Mutating a minibinder against ribonuclease VapC

Target, VapC from the Terrabacteria group: MKLVDANVLLYAVDRGAEHHRVAKAWLDAAIAGPETVLMPWVSLLAFVRLVTHPSVYEHPLQVGQALDVVDGWLAAAAVVAPEPDARHAARLRELLDATGRGGNLVNDAHLAALALAHRASVVTFHSDFGRFPGVTWERPD

Starting binder, 89 residues: GIREKLEKVRKQGRPDPKDVIAFIYEAMGELRSDEEALKEAIKYLREYVDFRERKYGEKMPALKFALEEEDVDAIEVLLNSRLGRLRSQ

In silico complex, binder last:
Amino acid sequence: MKLVDANVLLYAVDRGAEHHRVAKAWLDAAIAGPETVLMPWVSLLAFVRLVTHPSVYEHPLQVGQALDVVDGWLAAAAVVAPEPDARHAARLRELLDATGRGGNLVNDAHLAALALAHRASVVTFHSDFGRFPGVTWERPD
Amino acid sequence: GIREKLEKVRKQGRPDPKDVIAFIYEAMGELRSDEEALKEAIKYLREYVDFRERKYGEKMPALKFALEEEDVDAIEVLLNSRLGRLRSQ
Repeated sequence: MKLVDANVLLYAVDRGAEHHRVAKAWLDAAIAGPETVLMPWVSLLAFVRLVTHPSVYEHPLQVGQALDVVDGWLAAAAVVAPEPDARHAARLRELLDATGRGGNLVNDAHLAALALAHRASVVTFHSDFGRFPGVTWERPD
Repeated sequence: GIREKLEKVRKQGRPDPKDVIAFIYEAMGELRSDEEALKEAIKYLREYVDFRERKYGEKMPALKFALEEEDVDAIEVLLNSRLGRLRSQ
């Protein structure tokens, strides 16, 4: 299983992004492929927030357009939006204790905890999920 | 580590925009895990954006706003977009 970080979704939609072609090619192949693609709501909400933001994008999407993109992803047979299970808070504690930090790492730890629960690899352009014990991750190539 | 690398970049005289933006973007994972280094990187980028505006009239209002808000997710996205534009020139 693959668990998708928000930056993959954002770059796949933004033709101006440095990683656009790689992100789009990876995402299109993953959605059309046989492996389950986990799109957590923390990633989907970050996508909607940023892609509609006029201070972030020169030509932001309207909210309806952003949600149409999300609908399209969630309609794909390979795509599932995972939910935390009863052990999620315990996993978060273990991961954040191992780093000794909260703040900006909390969303990354949330993705890592979801990935552990599903035995998934985190797919991200973020440079290092290896700080989280037992978590596998990969960068789209 | 990352704090030493950031200090070396800050001591450079007139760094190429591509080098500054690429360094911070690629280091973002390490910076997110070191709050003190992250604050220093944001401070450096704010100073750099202000310098580019004063010296060359280069306006980066979206990045400037994200830096003032310390919106790390927005900063990362904007740095990537900026690199794409700089490398396409």

The site on the target combined helical residues, including Leu10, Tyr11, Arg49 and Leu50, with loops around Glu18, Val56 and His126. Every structure and binding effect described here was predicted by computation, and none was measured. Each design mutated the current lead, initially the starting binder, which the prediction could not place reliably on the target.

1. Under p.Asp34Trp, predicted binding was worse. A binder loop exchanged an acid for a large aromatic, but neither version docked reliably, so contacts could not explain the decline.

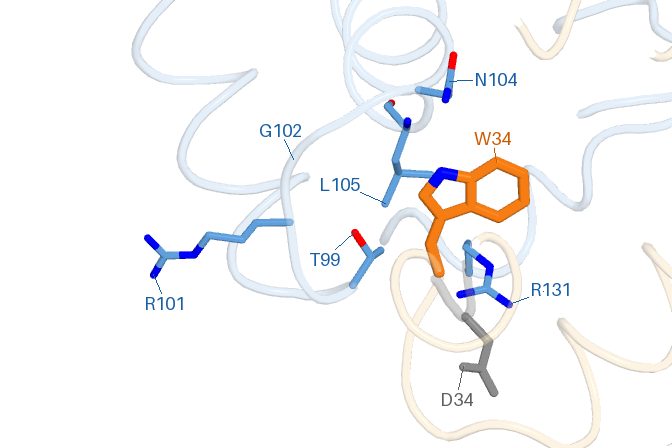
Binder mutation p.Asp34Trp near target Arg101, Leu105 and Arg131, with the old side chain gray, the new one orange and target residues blue. Each close-up shows one of several predicted models, with close polar atoms joined by dashes; a bond that most other predictions lack is treated as absent in the text.

2. For p.Ser33Lys/p.Asn80Asp, the computed verdict was destabilizing for binding. The pair added a positive charge to a binder loop and a negative one to helix 5. The placement remained uncertain, leaving the cause unknown.

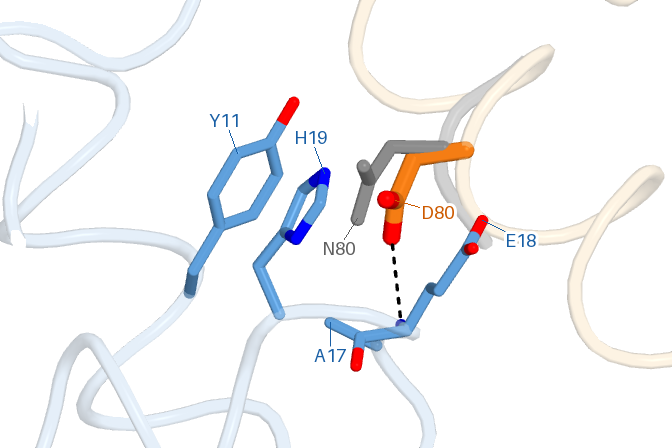
Mutation p.Asn80Asp near target Tyr11, Glu18 and His19.

3. Introducing p.Glu26Arg/p.Ser81Arg greatly raised predicted affinity, and this design became the current lead. The binder now docked convincingly. Arg81, in helix 5, packed against target Asp14 and Tyr57 and formed a salt bridge with Asp14, while Arg26, in helix 2, made no lasting contact. Arg81 was the likelier contributor, though neither mutation was tested alone.

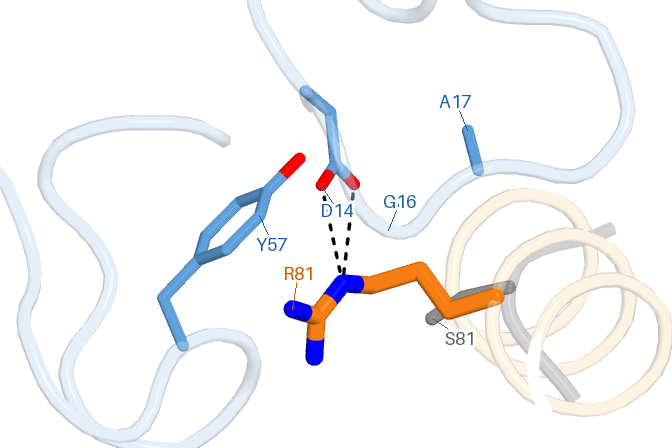
Mutation p.Ser81Arg with target Asp14 and Tyr57.

4. Of the current lead and the p.Arg32Asn/p.Leu78Gly variant, the lead was predicted to bind better. Loop residue Arg32 had formed a salt bridge with target Asp108 and lain against His126; asparagine instead hydrogen-bonded to Asp108 and packed on target Asn104. Glycine removed Leu78's contact with target Val56 and may have loosened helix 5. Either change could have been costly.

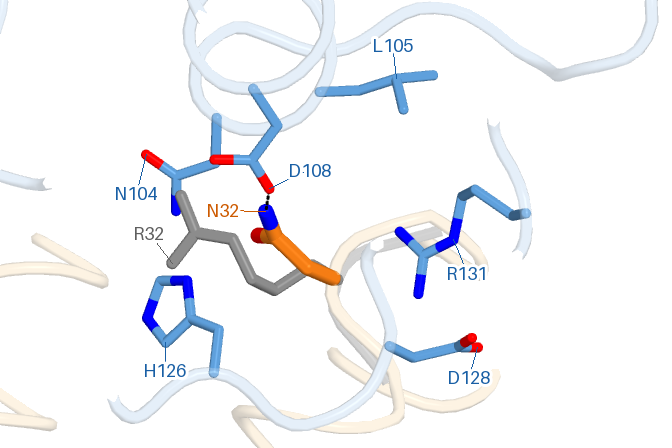
Mutation p.Arg32Asn with target Asn104, Asp108 and His126.

5. The model reported impaired binding for p.Ser33Lys/p.Leu38Ala. Ser33 had hydrogen-bonded to target Arg101, Asp128 and Arg131, whereas lysine reached only Arg131, suggesting that a small polar residue fitted better. Leu38 had only grazed target Asn104, but shortening it might have disturbed packing around binder helix 3.

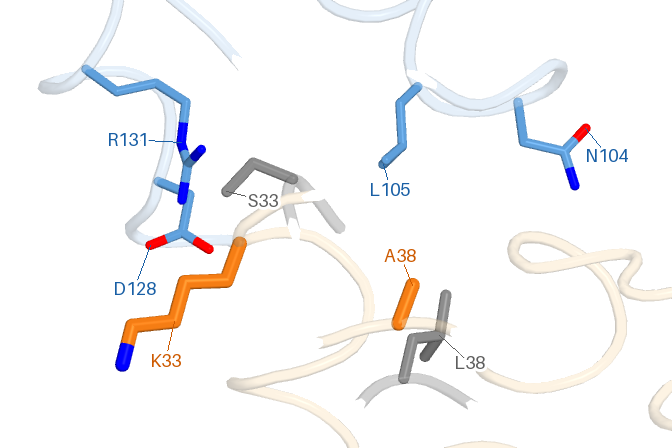
Mutations p.Ser33Lys/p.Leu38Ala with target Asn104, Asp128 and Arg131.

6. The mutation p.Gly84Ala was a predicted gain for binding and was carried forward. Glycine had only skimmed target Gly16 and Glu18; alanine packed against Glu18, as binder Leu83 lost that contact. Binder Asp73 and Val77 also gained packing on target Leu50 and Leu10, respectively. Alanine favors helices more than glycine does, so it may have steadied helix 5.

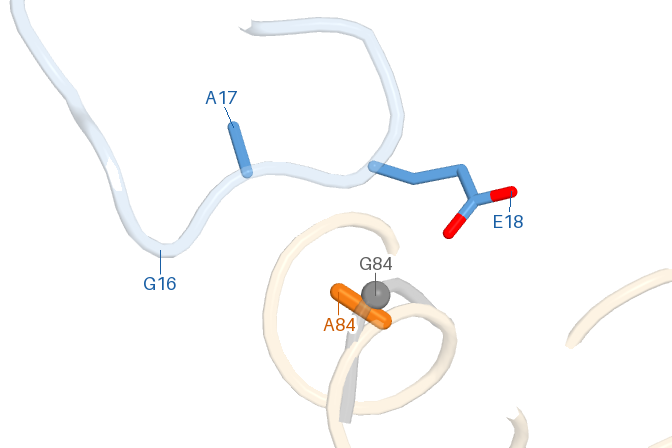
Mutation p.Gly84Ala with target Gly16, Ala17 and Glu18.

7. Under p.Gly29Leu/p.Ala62Leu, modelled binding was worse. Both helical positions had been at the fringe of contact. Leu29 gained a backbone-to-backbone hydrogen bond with target Ser127, and Leu62 packed on target Ser55. However, binder Tyr25, Ser33 and Asn80 lost hydrogen bonds while other bonds formed, so the added bulk may have shifted the fit.

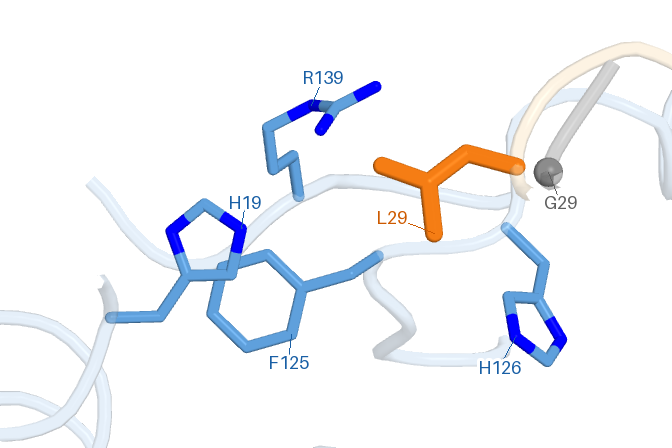
Mutation p.Gly29Leu near target His19, Phe125 and His126.

8. The predicted verdict on p.Phe65Arg/p.Arg81Lys was strongly destabilizing for binding. Lys81 kept the salt bridge to target Asp14 and the contact with Tyr57, but lost arginine's packing on Asp14 and Gly16. Arg65, in helix 4, still lay against target Ser55 and added a hydrogen bond. Arginine's broad, flat tip may have mattered at 81, although the new charge at 65 could equally have hurt.

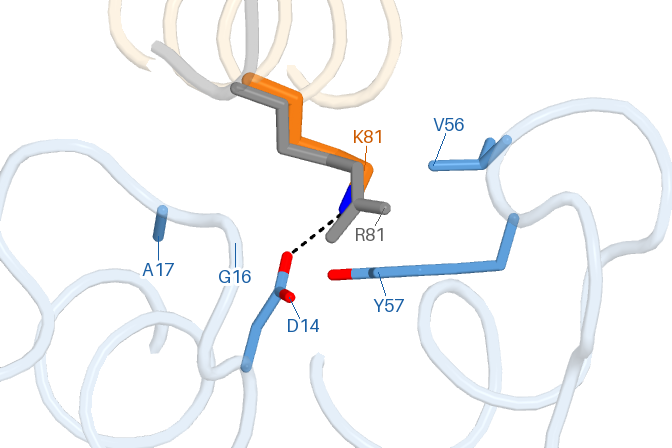
Mutation p.Arg81Lys with target Asp14, Gly16 and Tyr57.

9. Introducing p.Gly29Leu/p.Asn80Ser raised computed affinity, giving a new current lead. Leu29 again bonded to the backbone of target Ser127. Ser80 retained asparagine's packing on target Tyr11 and hydrogen bonds to the Glu18 backbone, but released His19. Binder Glu76 gained a hydrogen bond to Tyr11, while Ala84 stopped packing on Glu18. Since Leu29 had also appeared in design 7, the accompanying mutation apparently made the difference.

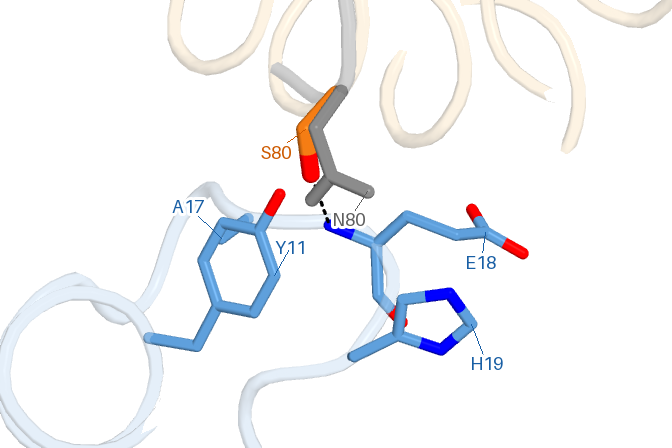
Mutation p.Asn80Ser with target Tyr11, Glu18 and His19.

10. Between the current lead and p.Leu31His/p.Ala74Leu, neither was predicted to bind clearly better, so the lead stayed. Loop position 31 only brushed target Asp128 either way. Leu74, in helix 5, turned marginal contact into packing on target Leu50 and His53, perhaps offset by binder Val77 and Arg81 each losing some packing.

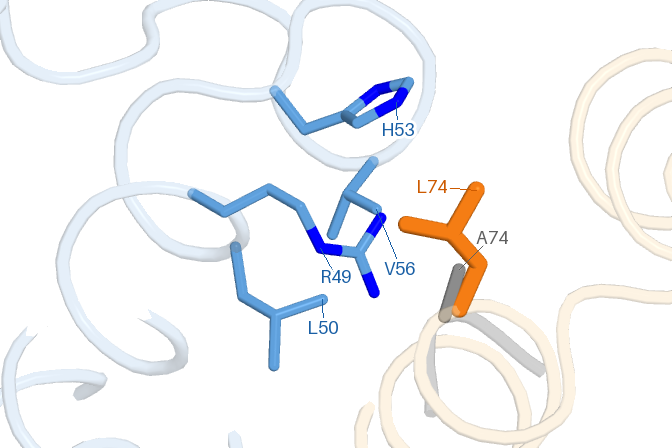
Mutation p.Ala74Leu with target Leu50, His53 and Val56.

11. The model gave essentially unaltered binding for p.Pro15Asp/p.Tyr25Phe, and neither mutation was kept. Loop position 15 made no steady contact. Phe25, in helix 2, lost tyrosine's hydrogen bond to target Tyr11 but still lay against Glu18 and His19, suggesting that the hydroxyl was dispensable.

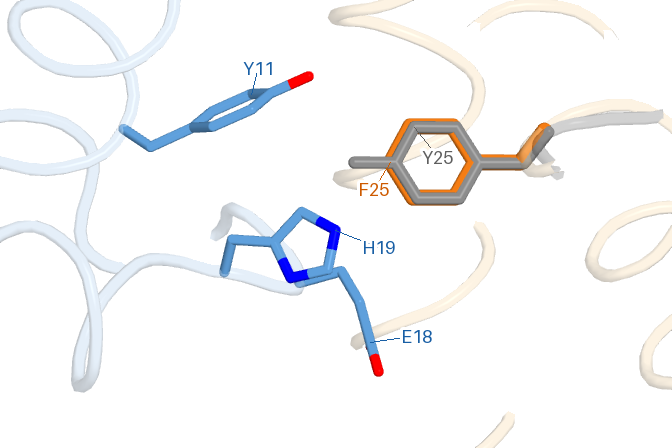
Mutation p.Tyr25Phe with target Tyr11, Glu18 and His19.

12. The pair p.Glu30Asn/p.Ser80Met was a large predicted loss for binding. Asn30, in helix 2, gained a hydrogen bond to target Ser127, which glutamate had scarcely reached. Met80 packed on target Tyr11, Ala17 and Glu18 but lost both kinds of hydrogen bond to the Glu18 backbone. A long nonpolar side chain plausibly pushed that loop away, though its effect was not isolated.

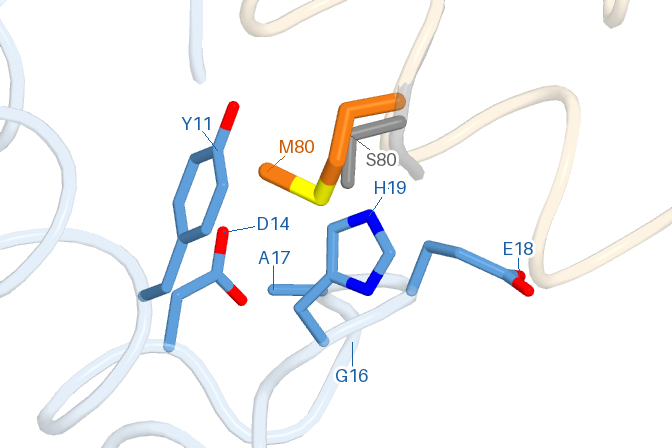
Mutation p.Ser80Met with target Tyr11, Ala17 and Glu18.

13. Under p.Asp16Asn, predicted binding was essentially unaffected, and the lead stood. This binder loop position had no persistent target contact, with or without its charge.

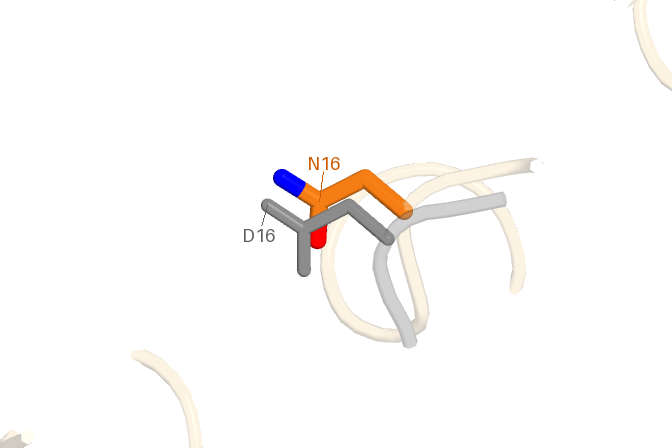
Mutation p.Asp16Asn, with no target residue near enough to draw.

14. For p.Leu29Val/p.Asp73Tyr, the modelled verdict was destabilizing for binding. Val29 preserved the bond to target Ser127 and added packing on His126. Tyr73 kept aspartate's contact with target Leu50, reached Ala6 and Ala46, and hydrogen-bonded to Asn107. These richer contacts did not explain the decline; valine's weaker helix preference or tyrosine's bulk might have contributed.

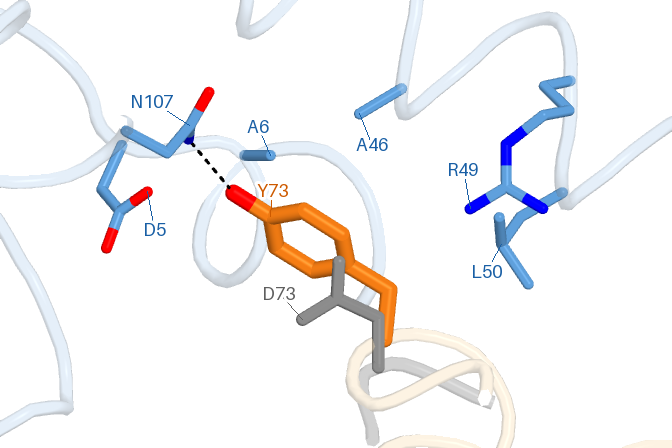
Mutation p.Asp73Tyr with target Ala6, Ala46, Leu50 and Asn107.

15. Introducing p.Ser33Glu/p.Ala74Trp sharply lowered predicted affinity. Glu33 formed a salt bridge with target Arg131, but lost serine's side-chain hydrogen bond to Asp128 and brought negative charge close to both Asp108 and Asp128. Trp74 packed on target Leu50, His53 and Val56, where alanine had made little contact. Repulsion was a plausible cause, as was crowding by a residue larger than the leucine tolerated in design 10.

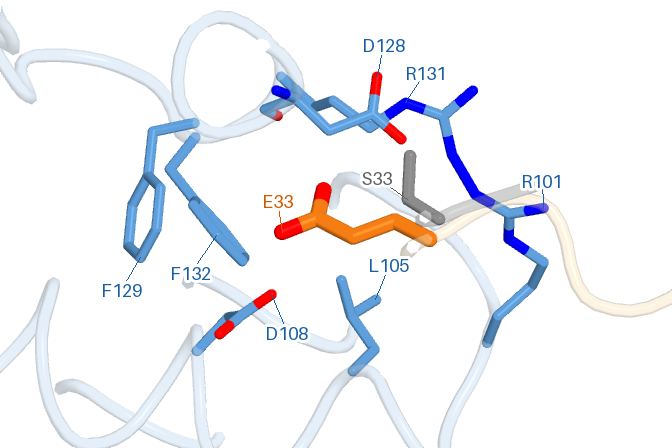
Mutation p.Ser33Glu with target Asp108, Asp128 and Arg131.

16. Of the current lead and p.Phe65Leu/p.Asp73Gln, neither emerged as the better binder in the prediction, and the lead was retained. Leu65 gave up most of phenylalanine's contact with target Ser55. Gln73 stayed against target Leu50 and added a hydrogen bond to Arg49. Either both positions were tolerant or the effects cancelled.

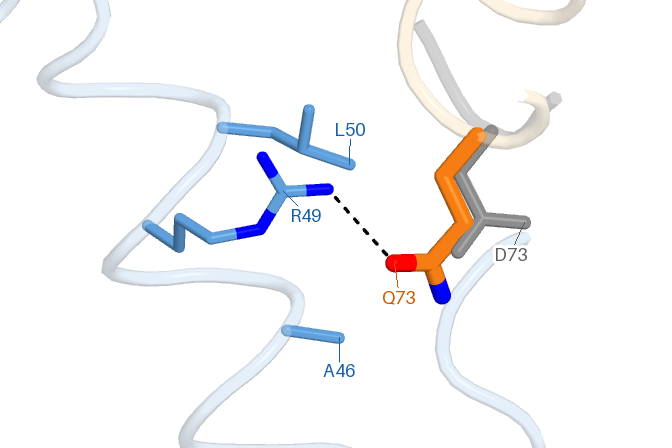
Mutation p.Asp73Gln with target Arg49 and Leu50.

17. The model reported severely impaired binding for p.Phe65Pro/p.Glu76Asp. Pro65 lost contact with target Ser55 and, lacking a backbone amide hydrogen, probably distorted helix 4. The shorter Asp76 kept glutamate's hydrogen bonds to target Tyr11 and His126 but no longer packed on His126. Binder Asp73, Val77 and Ser80 also lost packing, suggesting that one or both mutations unsettled helix 5.

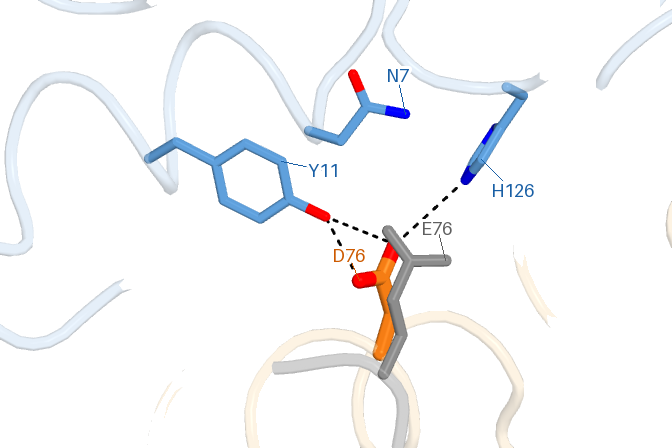
Mutation p.Glu76Asp with target Asn7, Tyr11 and His126.

18. The mutation p.Lys39Arg was predicted to be binding-neutral and was not kept. It preserved the charge at a helix 3 position where neither residue held a target contact.

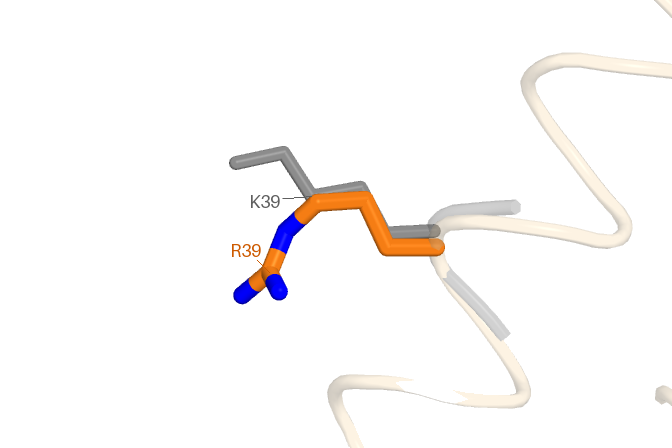
Mutation p.Lys39Arg, with no target residue within drawing range.

Design 9 was the best overall. It carried p.Glu26Arg/p.Gly29Leu/p.Asn80Ser/p.Ser81Arg/p.Gly84Ala, had a confidently modelled interface, and was predicted to bind far better than the starting binder.

Final binder: GIREKLEKVRKQGRPDPKDVIAFIYRAMLELRSDEEALKEAIKYLREYVDFRERKYGEKMPALKFALEEEDVDAIEVLLSRRLARLRSQ

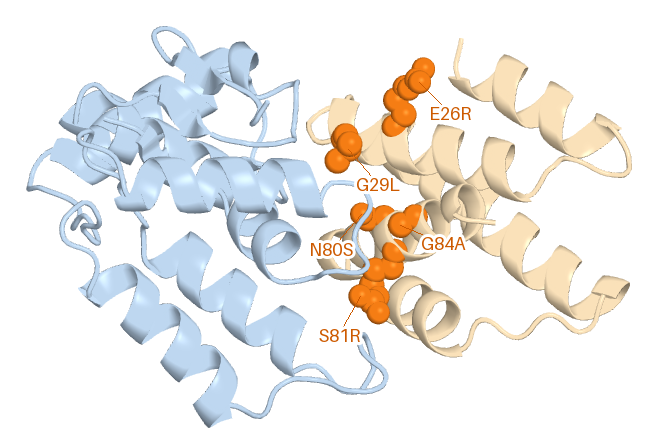
The final complex, with the target pale blue, the binder pale orange and side chains differing from the start as orange spheres.

The predictions favored an interface built on binder helix 5, although most of the evidence came from paired mutations. That helix offered Arg81 to target Asp14 and Tyr57, a small polar Ser80 to the Glu18 backbone, and Glu76 to Tyr11 and His126. Its nonpolar Val77 and Leu78 covered target Val56, with Val77 also reaching Leu10 and Tyr57. Alanine was preferred to glycine at binder position 84, the only gain traced to a single mutation.

Around this helix, the favored binder had an aromatic ring at 25 against target Glu18 and His19, Leu29 bonded through its backbone to Ser127, and Arg32 and a small, uncharged Ser33 engaging His126, Asp128 and Arg131. Binder Asp71 and Arg87 formed salt bridges with target Arg49 and Glu18, respectively, but were never varied.

The predictions disfavored designs with a charge at binder position 33, large side chains such as Tyr73, Trp74 or Met80, arginine or proline at 65, or shorter residues at 32, 76, 78 or 81. Extra contacts alone did not reliably improve predicted binding, and keeping the existing polar contacts and helix packing appeared to matter more.